Swapping side chains on a nanobody against a DksA/TraR zinc finger protein

The target is a zinc finger DksA/TraR C4-type domain-containing protein from Candidatus Moranbacteria.

Target sequence: MINQEFLERMQSNLNFRKKSKMNIMKKGGDQALSHSYQDIRRIDFALMRMKQKQYGLCTNCGCIIEEARLEIIPETPFCSDCAKAIECH

Starting nanobody, numbered sequentially along the chain: QVQLVETGGGLVQPGGSLRLSCAASGFTISDYLMGWARQVPGKGLEWVSYINRNGNTFYQDSVKGRFTISRDNAKSTVYLQMNSLKPEDTAVYYCATVSVSKDSGYPEFSWGQGTQVTVSS

Backbone model:
Amino acid sequence: MINQEFLERMQSNLNFRKKSKMNIMKKGGDQALSHSYQDIRRIDFALMRMKQKQYGLCTNCGCIIEEARLEIIPETPFCSDCAKAIECH
Amino acid sequence: QVQLVETGGGLVQPGGSLRLSCAASGFTISDYLMGWARQVPGKGLEWVSYINRNGNTFYQDSVKGRFTISRDNAKSTVYLQMNSLKPEDTAVYYCATVSVSKDSGYPEFSWGQGTQVTVSS
Repeated sequence: MINQEFLERMQSNLNFRKKSKMNIMKKGGDQALSHSYQDIRRIDFALMRMKQKQYGLCTNCGCIIEEARLEIIPETPFCSDCAKAIECH
Repeated sequence: QVQLVETGGGLVQPGGSLRLSCAASGFTISDYLMGWARQVPGKGLEWVSYINRNGNTFYQDSVKGRFTISRDNAKSTVYLQMNSLKPEDTAVYYCATVSVSKDSGYPEFSWGQGTQVTVSS
């Protein structure tokens, strides 16, 4: 399980990025708009998982996701091993 | 090739029920997270529910107690049973699964075409 301080920092990161993506949608063209919608979908999924107390647990295997991985990809629902397995499909 | 096909939408009166189905192909659904999102006209997508590899289920607060996600691994199908429907449940409902982009390492959602649910008297 991840501690509350780390969780709050990740939540702040996701909320900031969502706000930035929404600003791009107000200004951007078709490609920028499409990319921002996909990013918002990823962010909202992670935020829902935080609300459900599931953030930081891999959805495939149930293992704790490495904090170093969450620092790089805050939206990820997968540990590094499961992420590699899914890429092969 | 990953494919998701939603069925079961329609017009229903408030208080009614619908069961959405998501037929999946090209992967083993029990190994992946499966979920439902909905889009109300003029609004962004809203996550509704998901079921993880272990079979544990999760719901947004506005549908908890009324909606039930389930899966039938033998039929490669995910269901959303929607009871006590309200007009605010009117939306296009999308089935989704999550993979990882080989190029970026980021989670990437695959979506079905959507099925319309309309709750109106």

All structures and binding effects here are computed predictions, not measurements.

1. Q: In CDR3, the binder's Val98 rests against the target's Phe78. What does V98I do? A: Predicted binding is about the same, and valine stays. Isoleucine keeps Phe78 and also reaches the target's Phe45, so there seems to be room for an extra methyl group but little reward for it.

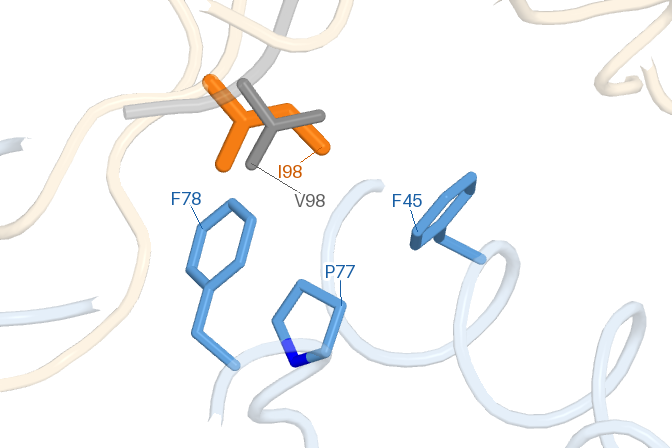
V98I near Phe45, Pro77 and Phe78, with the old side chain gray, the new one orange and target residues blue. Dashes in these pictures mark polar contacts in a single prediction; a bond that most other predictions lack is treated as absent in the text.

2. Q: Val100, also in the binder's CDR3, touches the target's Phe78, Ala83, Ile86 and Glu87. How does V100Y fare? A: It is a far poorer predicted binder and is dropped. The variant cannot be placed confidently on the target, so its contacts are unknown. A tyrosine ring may simply be too bulky for this spot.

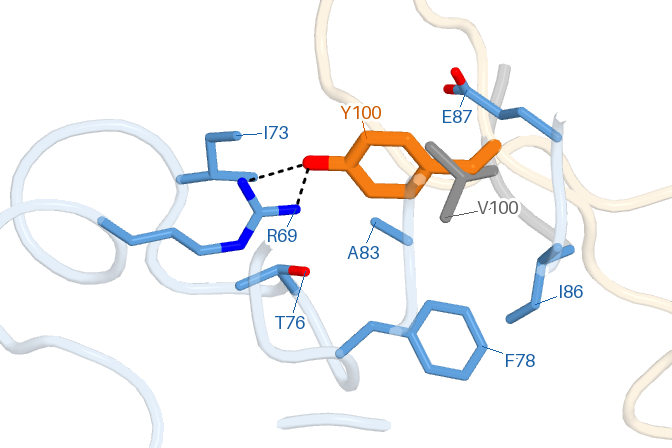
V100Y with target residues including Phe78, Ala83, Ile86 and Glu87.

3. Q: The binder's CDR3 residue Phe109 lies against the target's Arg42 and Phe45. What happens with F109L? A: The variant is neither a better nor a poorer predicted binder to any clear degree, so phenylalanine stays. Leucine touches Arg41 and Arg42 but misses Phe45, and the binder's Leu33 loses the target's Thr59. In this design, the trade appears roughly even.

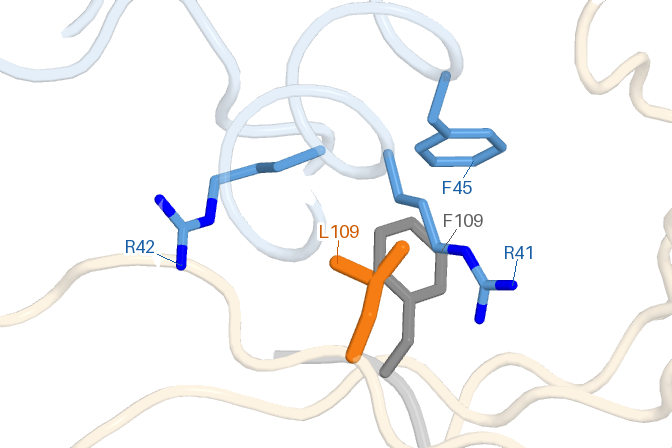
F109L beside the target's Arg41, Arg42 and Phe45.

4. Q: Over in CDR1, the binder's Tyr32 leans on the target's Ile86. Does Y32P change things? A: Hardly, by prediction, and the swap is not kept. Proline touches Ile86 and Phe78, while the binder's Arg53 and Tyr106 gain hydrogen bonds to the target's Asn60 and Glu75. Added contacts evidently need not add up to a gain.

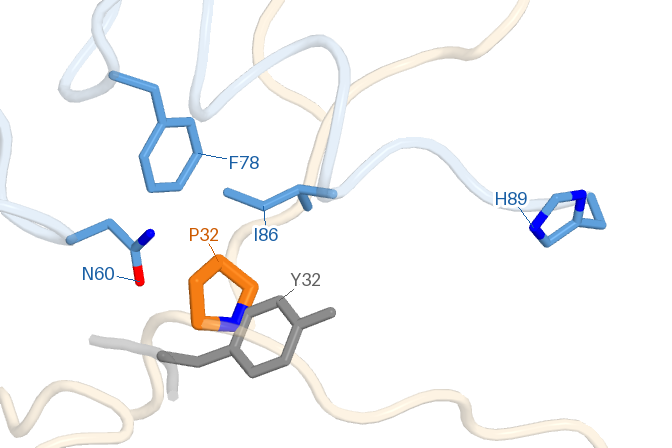
Y32P with the target's Asn60, Phe78, Ile86 and His89.

5. Q: Asn52, in the binder's CDR2, sits against the target's Thr59. What comes of N52D? A: This is a better predicted binder and becomes the best design so far. Aspartate only grazes Thr59, while the binder's Tyr106 picks up the target's Arg42. These contacts do little to explain the gain, though a small, negative side chain may suit a target face rich in arginine.

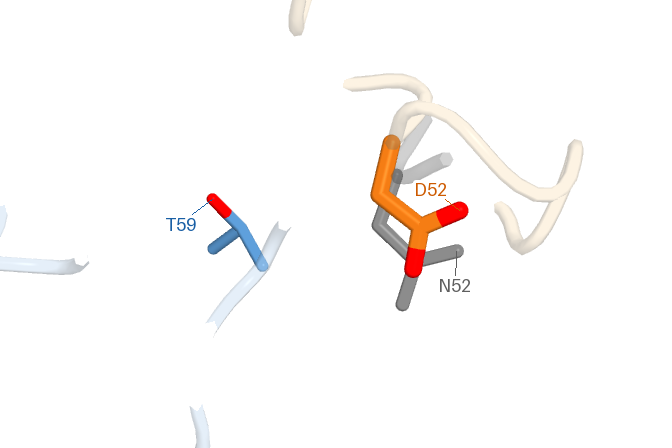
N52D next to the target's Thr59.

6. Q: The binder's Phe58, further along CDR2, contacts the target's Gln52 and Gln54. How does F58I compare? A: Isoleucine makes a better predicted binder, so the best design so far now carries N52D+F58I. It keeps both glutamines and adds the target's Met48, plausibly a good greasy partner for a branched side chain. The binder's Asp52 settles against Thr59, its Asn54 hydrogen-bonds to the backbone of the target's Asn60, and its Asp61 replaces the Tyr59 backbone as a hydrogen-bond partner for Gln52.

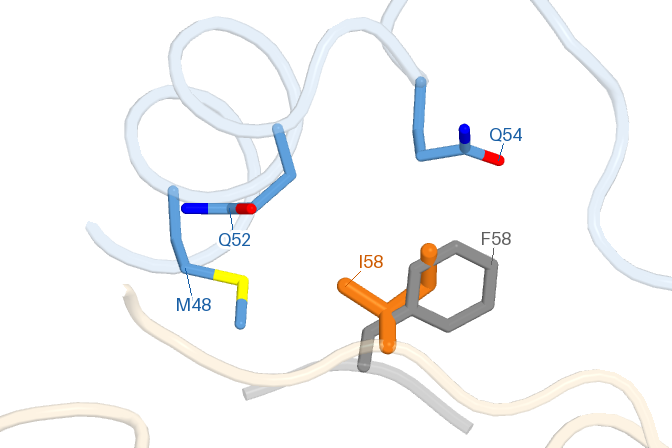
F58I among the target's Met48, Gln52 and Gln54.

7. Q: With the binder's Asp52 now resting on the target's Thr59, what is the effect of D52R? A: The result is a much poorer predicted binder, and aspartate stays. No reliable bound arrangement emerges. Arginine is both long and positive, and either trait could be the trouble where short asparagine and aspartate fit.

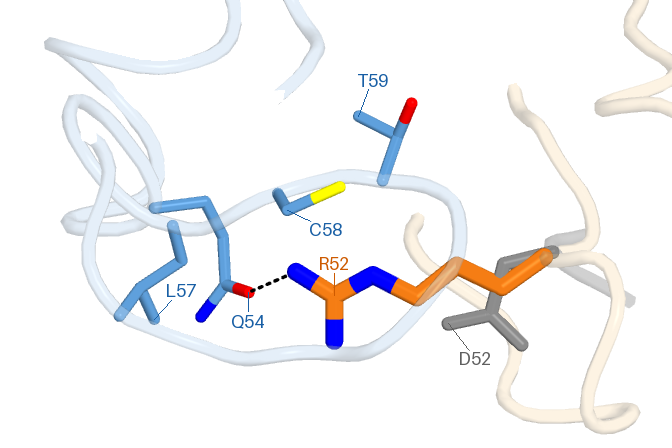
D52R with the target's Gln54, Leu57, Cys58 and Thr59.

8. Q: The binder's Val100 still touches the target's Phe78, Ala83, Ile86 and Glu87, and its backbone now hydrogen-bonds to that of Cys88. What about V100I? A: It is a poorer predicted binder and is set aside. Isoleucine loses Ile86 and the Cys88 bond, and the binder's Tyr32 and Lys102 come away from Ile86 and Glu87. Together with the tyrosine variant, this suggests little room for anything larger than valine.

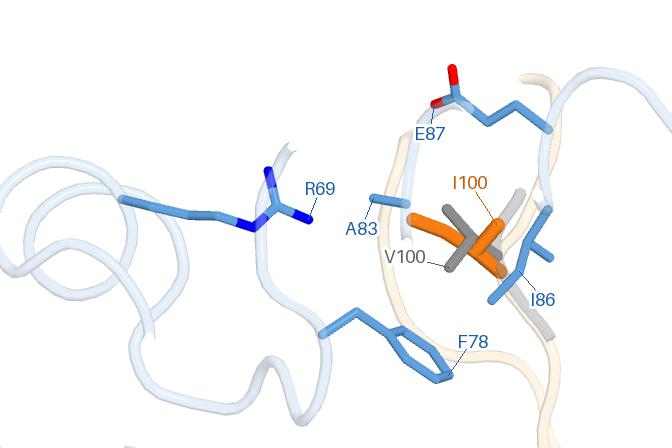
V100I alongside target residues including Phe78, Ala83, Ile86 and Glu87.

9. Q: The binder's Phe109 remains on the target's Arg42 and Phe45. How does F109L play out on top of N52D+F58I? A: This time it gives a far poorer predicted binder, and it is not kept. Leucine again exchanges Phe45 for Arg41, but now the binder's Val100 also loses its backbone bond to Cys88, and Tyr106 leaves Arg42. The starting design had neither contact to lose, which may be why the same swap costs more here.

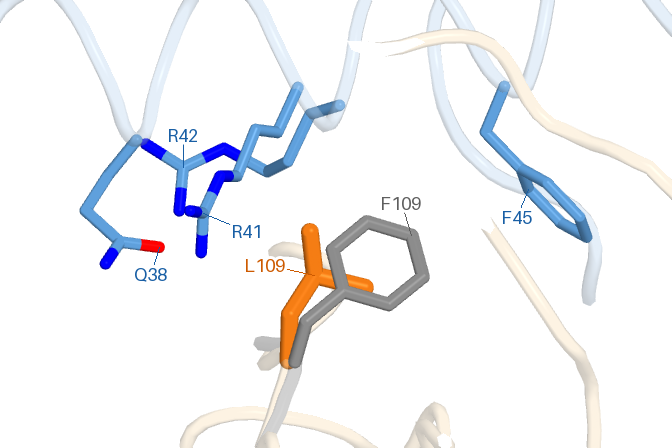
F109L with the target's Gln38, Arg41, Arg42 and Phe45.

10. Q: Ser99, in the binder's CDR3, only brushes the target's Phe78, Ile86 and Cys88. Where does S99I lead? A: To a much poorer predicted binder, so serine stays. Isoleucine merely skims Phe78. The binder's Arg53 gains a hydrogen bond to Asn60, but its Asp52 and Asn54 lose Thr59 and Asn60, and its Asp61 loses a salt bridge to the target's Lys51. Such distant changes suggest that the added bulk shifts how the nanobody sits.

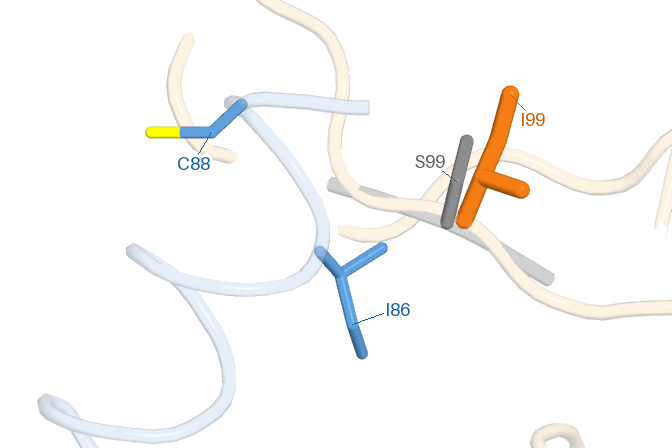
S99I near the target's Ile86 and Cys88.

11. Q: In CDR3, the binder's Pro107 touches the target's Arg42, Glu75, Thr76 and Pro77, and its backbone hydrogen-bonds to Arg42. What does P107W bring? A: It is a better predicted binder, making N52D+F58I+P107W the best design so far. Tryptophan lies against Arg42, Pro77 and Phe78, a surface that probably suits a broad aromatic ring. Its backbone keeps the Arg42 bond and adds one to Glu87, perhaps using the NH that proline lacks. The binder's Tyr106 hydrogen-bonds to Glu75, and Glu108 and Phe109 reach the target's Gln38, although Val100 gives up Phe78 and Ala83 and Tyr32 leaves Ile86.

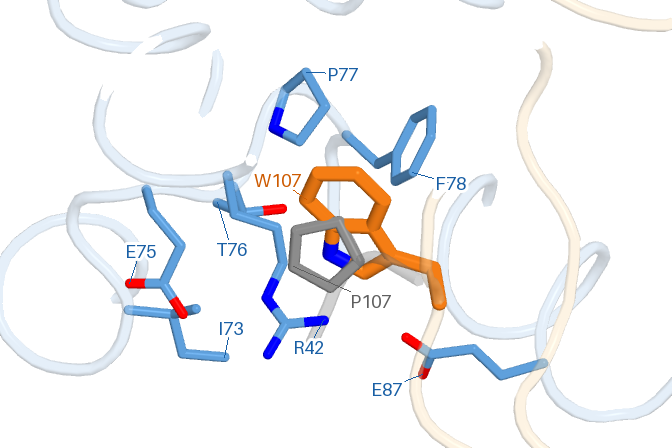
P107W amid target residues including Arg42, Glu75, Pro77, Phe78 and Glu87.

12. Q: The binder's Phe109 now contacts the target's Arg41, Arg42 and Phe45, with a backbone hydrogen bond to Gln38. How does F109Q do? A: Glutamine yields a far poorer predicted binder and is discarded. It keeps the arginines but loses Phe45 and Gln38. The binder's Tyr106 lets go of Arg42 and Glu75, and Trp107 loses its bond to Glu87. The phenyl ring may have been bracing this stretch of loop.

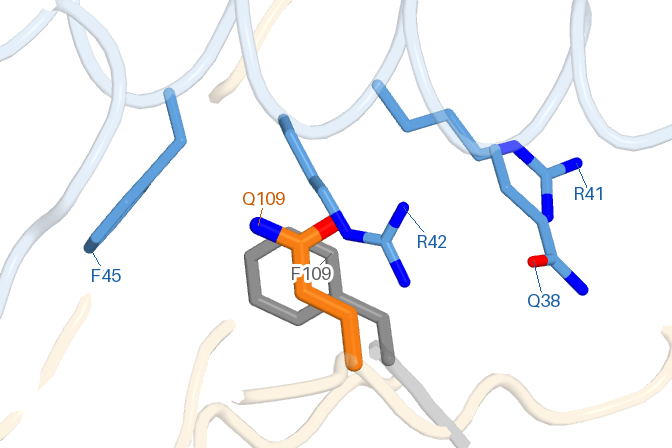
F109Q facing the target's Gln38, Arg41, Arg42 and Phe45.

13. Q: Starting from the same Phe109 contacts, what does F109I do? A: This too is a much poorer predicted binder, and phenylalanine remains. Isoleucine holds only Arg41 and Arg42, while the binder's Glu108 loses Gln38, and Asp52 and Arg53 lose Thr59. No replacement tried here reaches Phe45, so hydrophobicity alone seems insufficient in the improved designs, even though the starting one tolerated leucine.

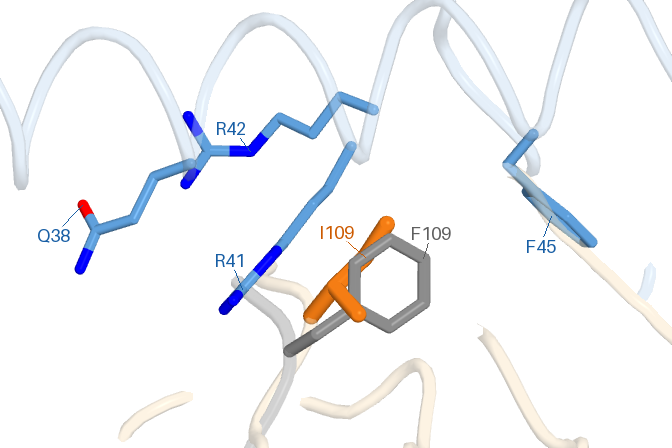
F109I with the target's Gln38, Arg41, Arg42 and Phe45.

14. Q: Next door, the binder's Glu108 touches the target's Gln38. What follows from E108I? A: A far poorer predicted binder, which is not carried forward. Isoleucine still touches Gln38, so the contacts do not account for the drop. A greasy, branched residue may be ill suited to polar surroundings or to the loop's shape.

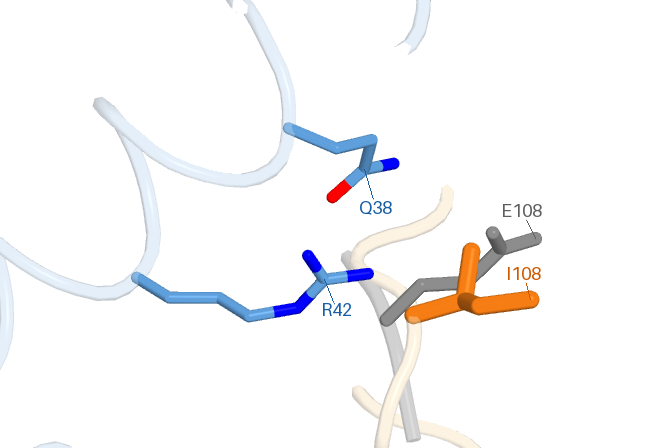
E108I near the target's Gln38 and Arg42.

15. Q: E108K reverses the charge of that same binder residue beside the target's Gln38. How does it compare? A: Predicted binding is essentially unchanged, and glutamate stays. Lysine also touches Gln38. Given the isoleucine result, a long, flexible, polar side chain seems to matter more than the sign of its charge.

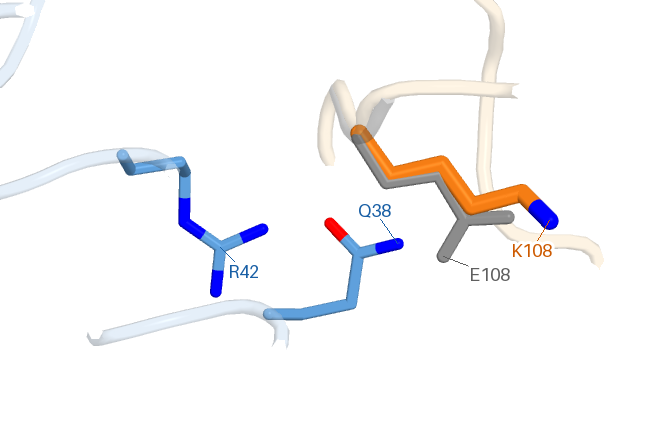
E108K near the target's Gln38 and Arg42.

16. Q: Back in CDR2, the binder's Ile58 contacts the target's Met48, Gln52 and Gln54. What does I58Y do? A: Tyrosine makes a poorer predicted binder, so isoleucine is retained. The new side chain touches and hydrogen-bonds to Gln54 but leaves Met48 and Gln52, and the binder's Tyr59 backbone takes the Gln52 bond back from Asp61. Both aromatic residues seen here miss Met48, which may explain isoleucine's advantage.

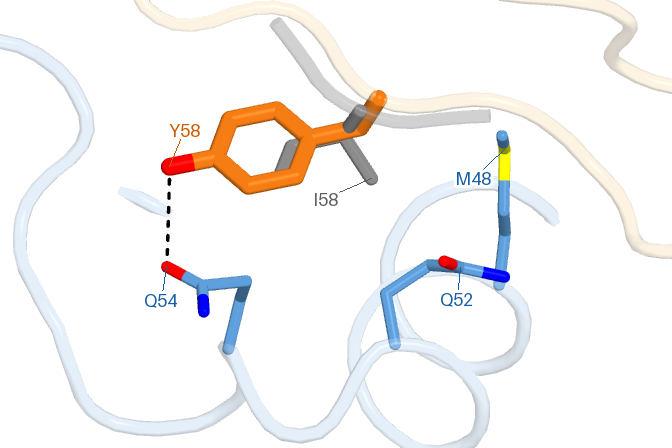
I58Y with the target's Met48, Gln52 and Gln54.

The best design overall is N52D+F58I+P107W, a far better predicted binder than the start, with a confidently modelled interface.

Final sequence: QVQLVETGGGLVQPGGSLRLSCAASGFTISDYLMGWARQVPGKGLEWVSYIDRNGNTIYQDSVKGRFTISRDNAKSTVYLQMNSLKPEDTAVYYCATVSVSKDSGYWEFSWGQGTQVTVSS

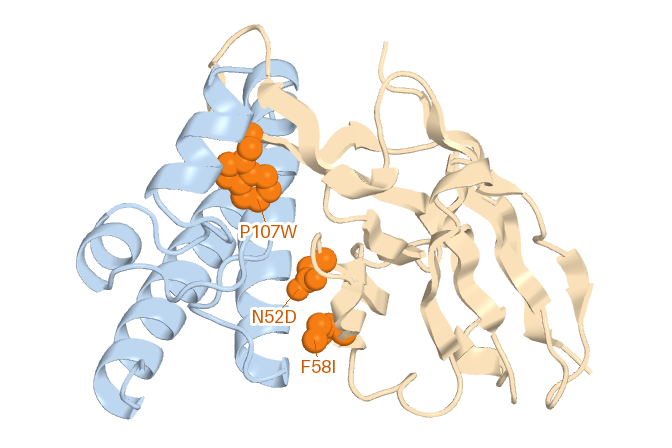
The final complex, with the target pale blue, the binder pale orange and side chains that differ from the start as orange spheres.

What does this target want from a binder? The predictions favor aromatic and aliphatic side chains along its Arg41, Arg42, Phe45 and Met48, supplied by the binder's Leu33, Leu45, Trp47, Tyr50, Phe109 and Trp111. In CDR3, they favor tryptophan at 107 against the target's Arg42, Pro77 and Phe78, phenylalanine at 109 reaching Phe45, and a long polar residue at 108 beside Gln38. In CDR2, they favor aspartate at 52 by the target's Thr59 and isoleucine at 58 spanning Met48, Gln52 and Gln54.

They argue against enlarging the binder's Ser99 or Val100, putting arginine at 52 or isoleucine at 108, using an aromatic ring at 58, and removing the ring at 109 once the other swaps are in place. A swap that looks harmless in one design deserves rechecking in the next.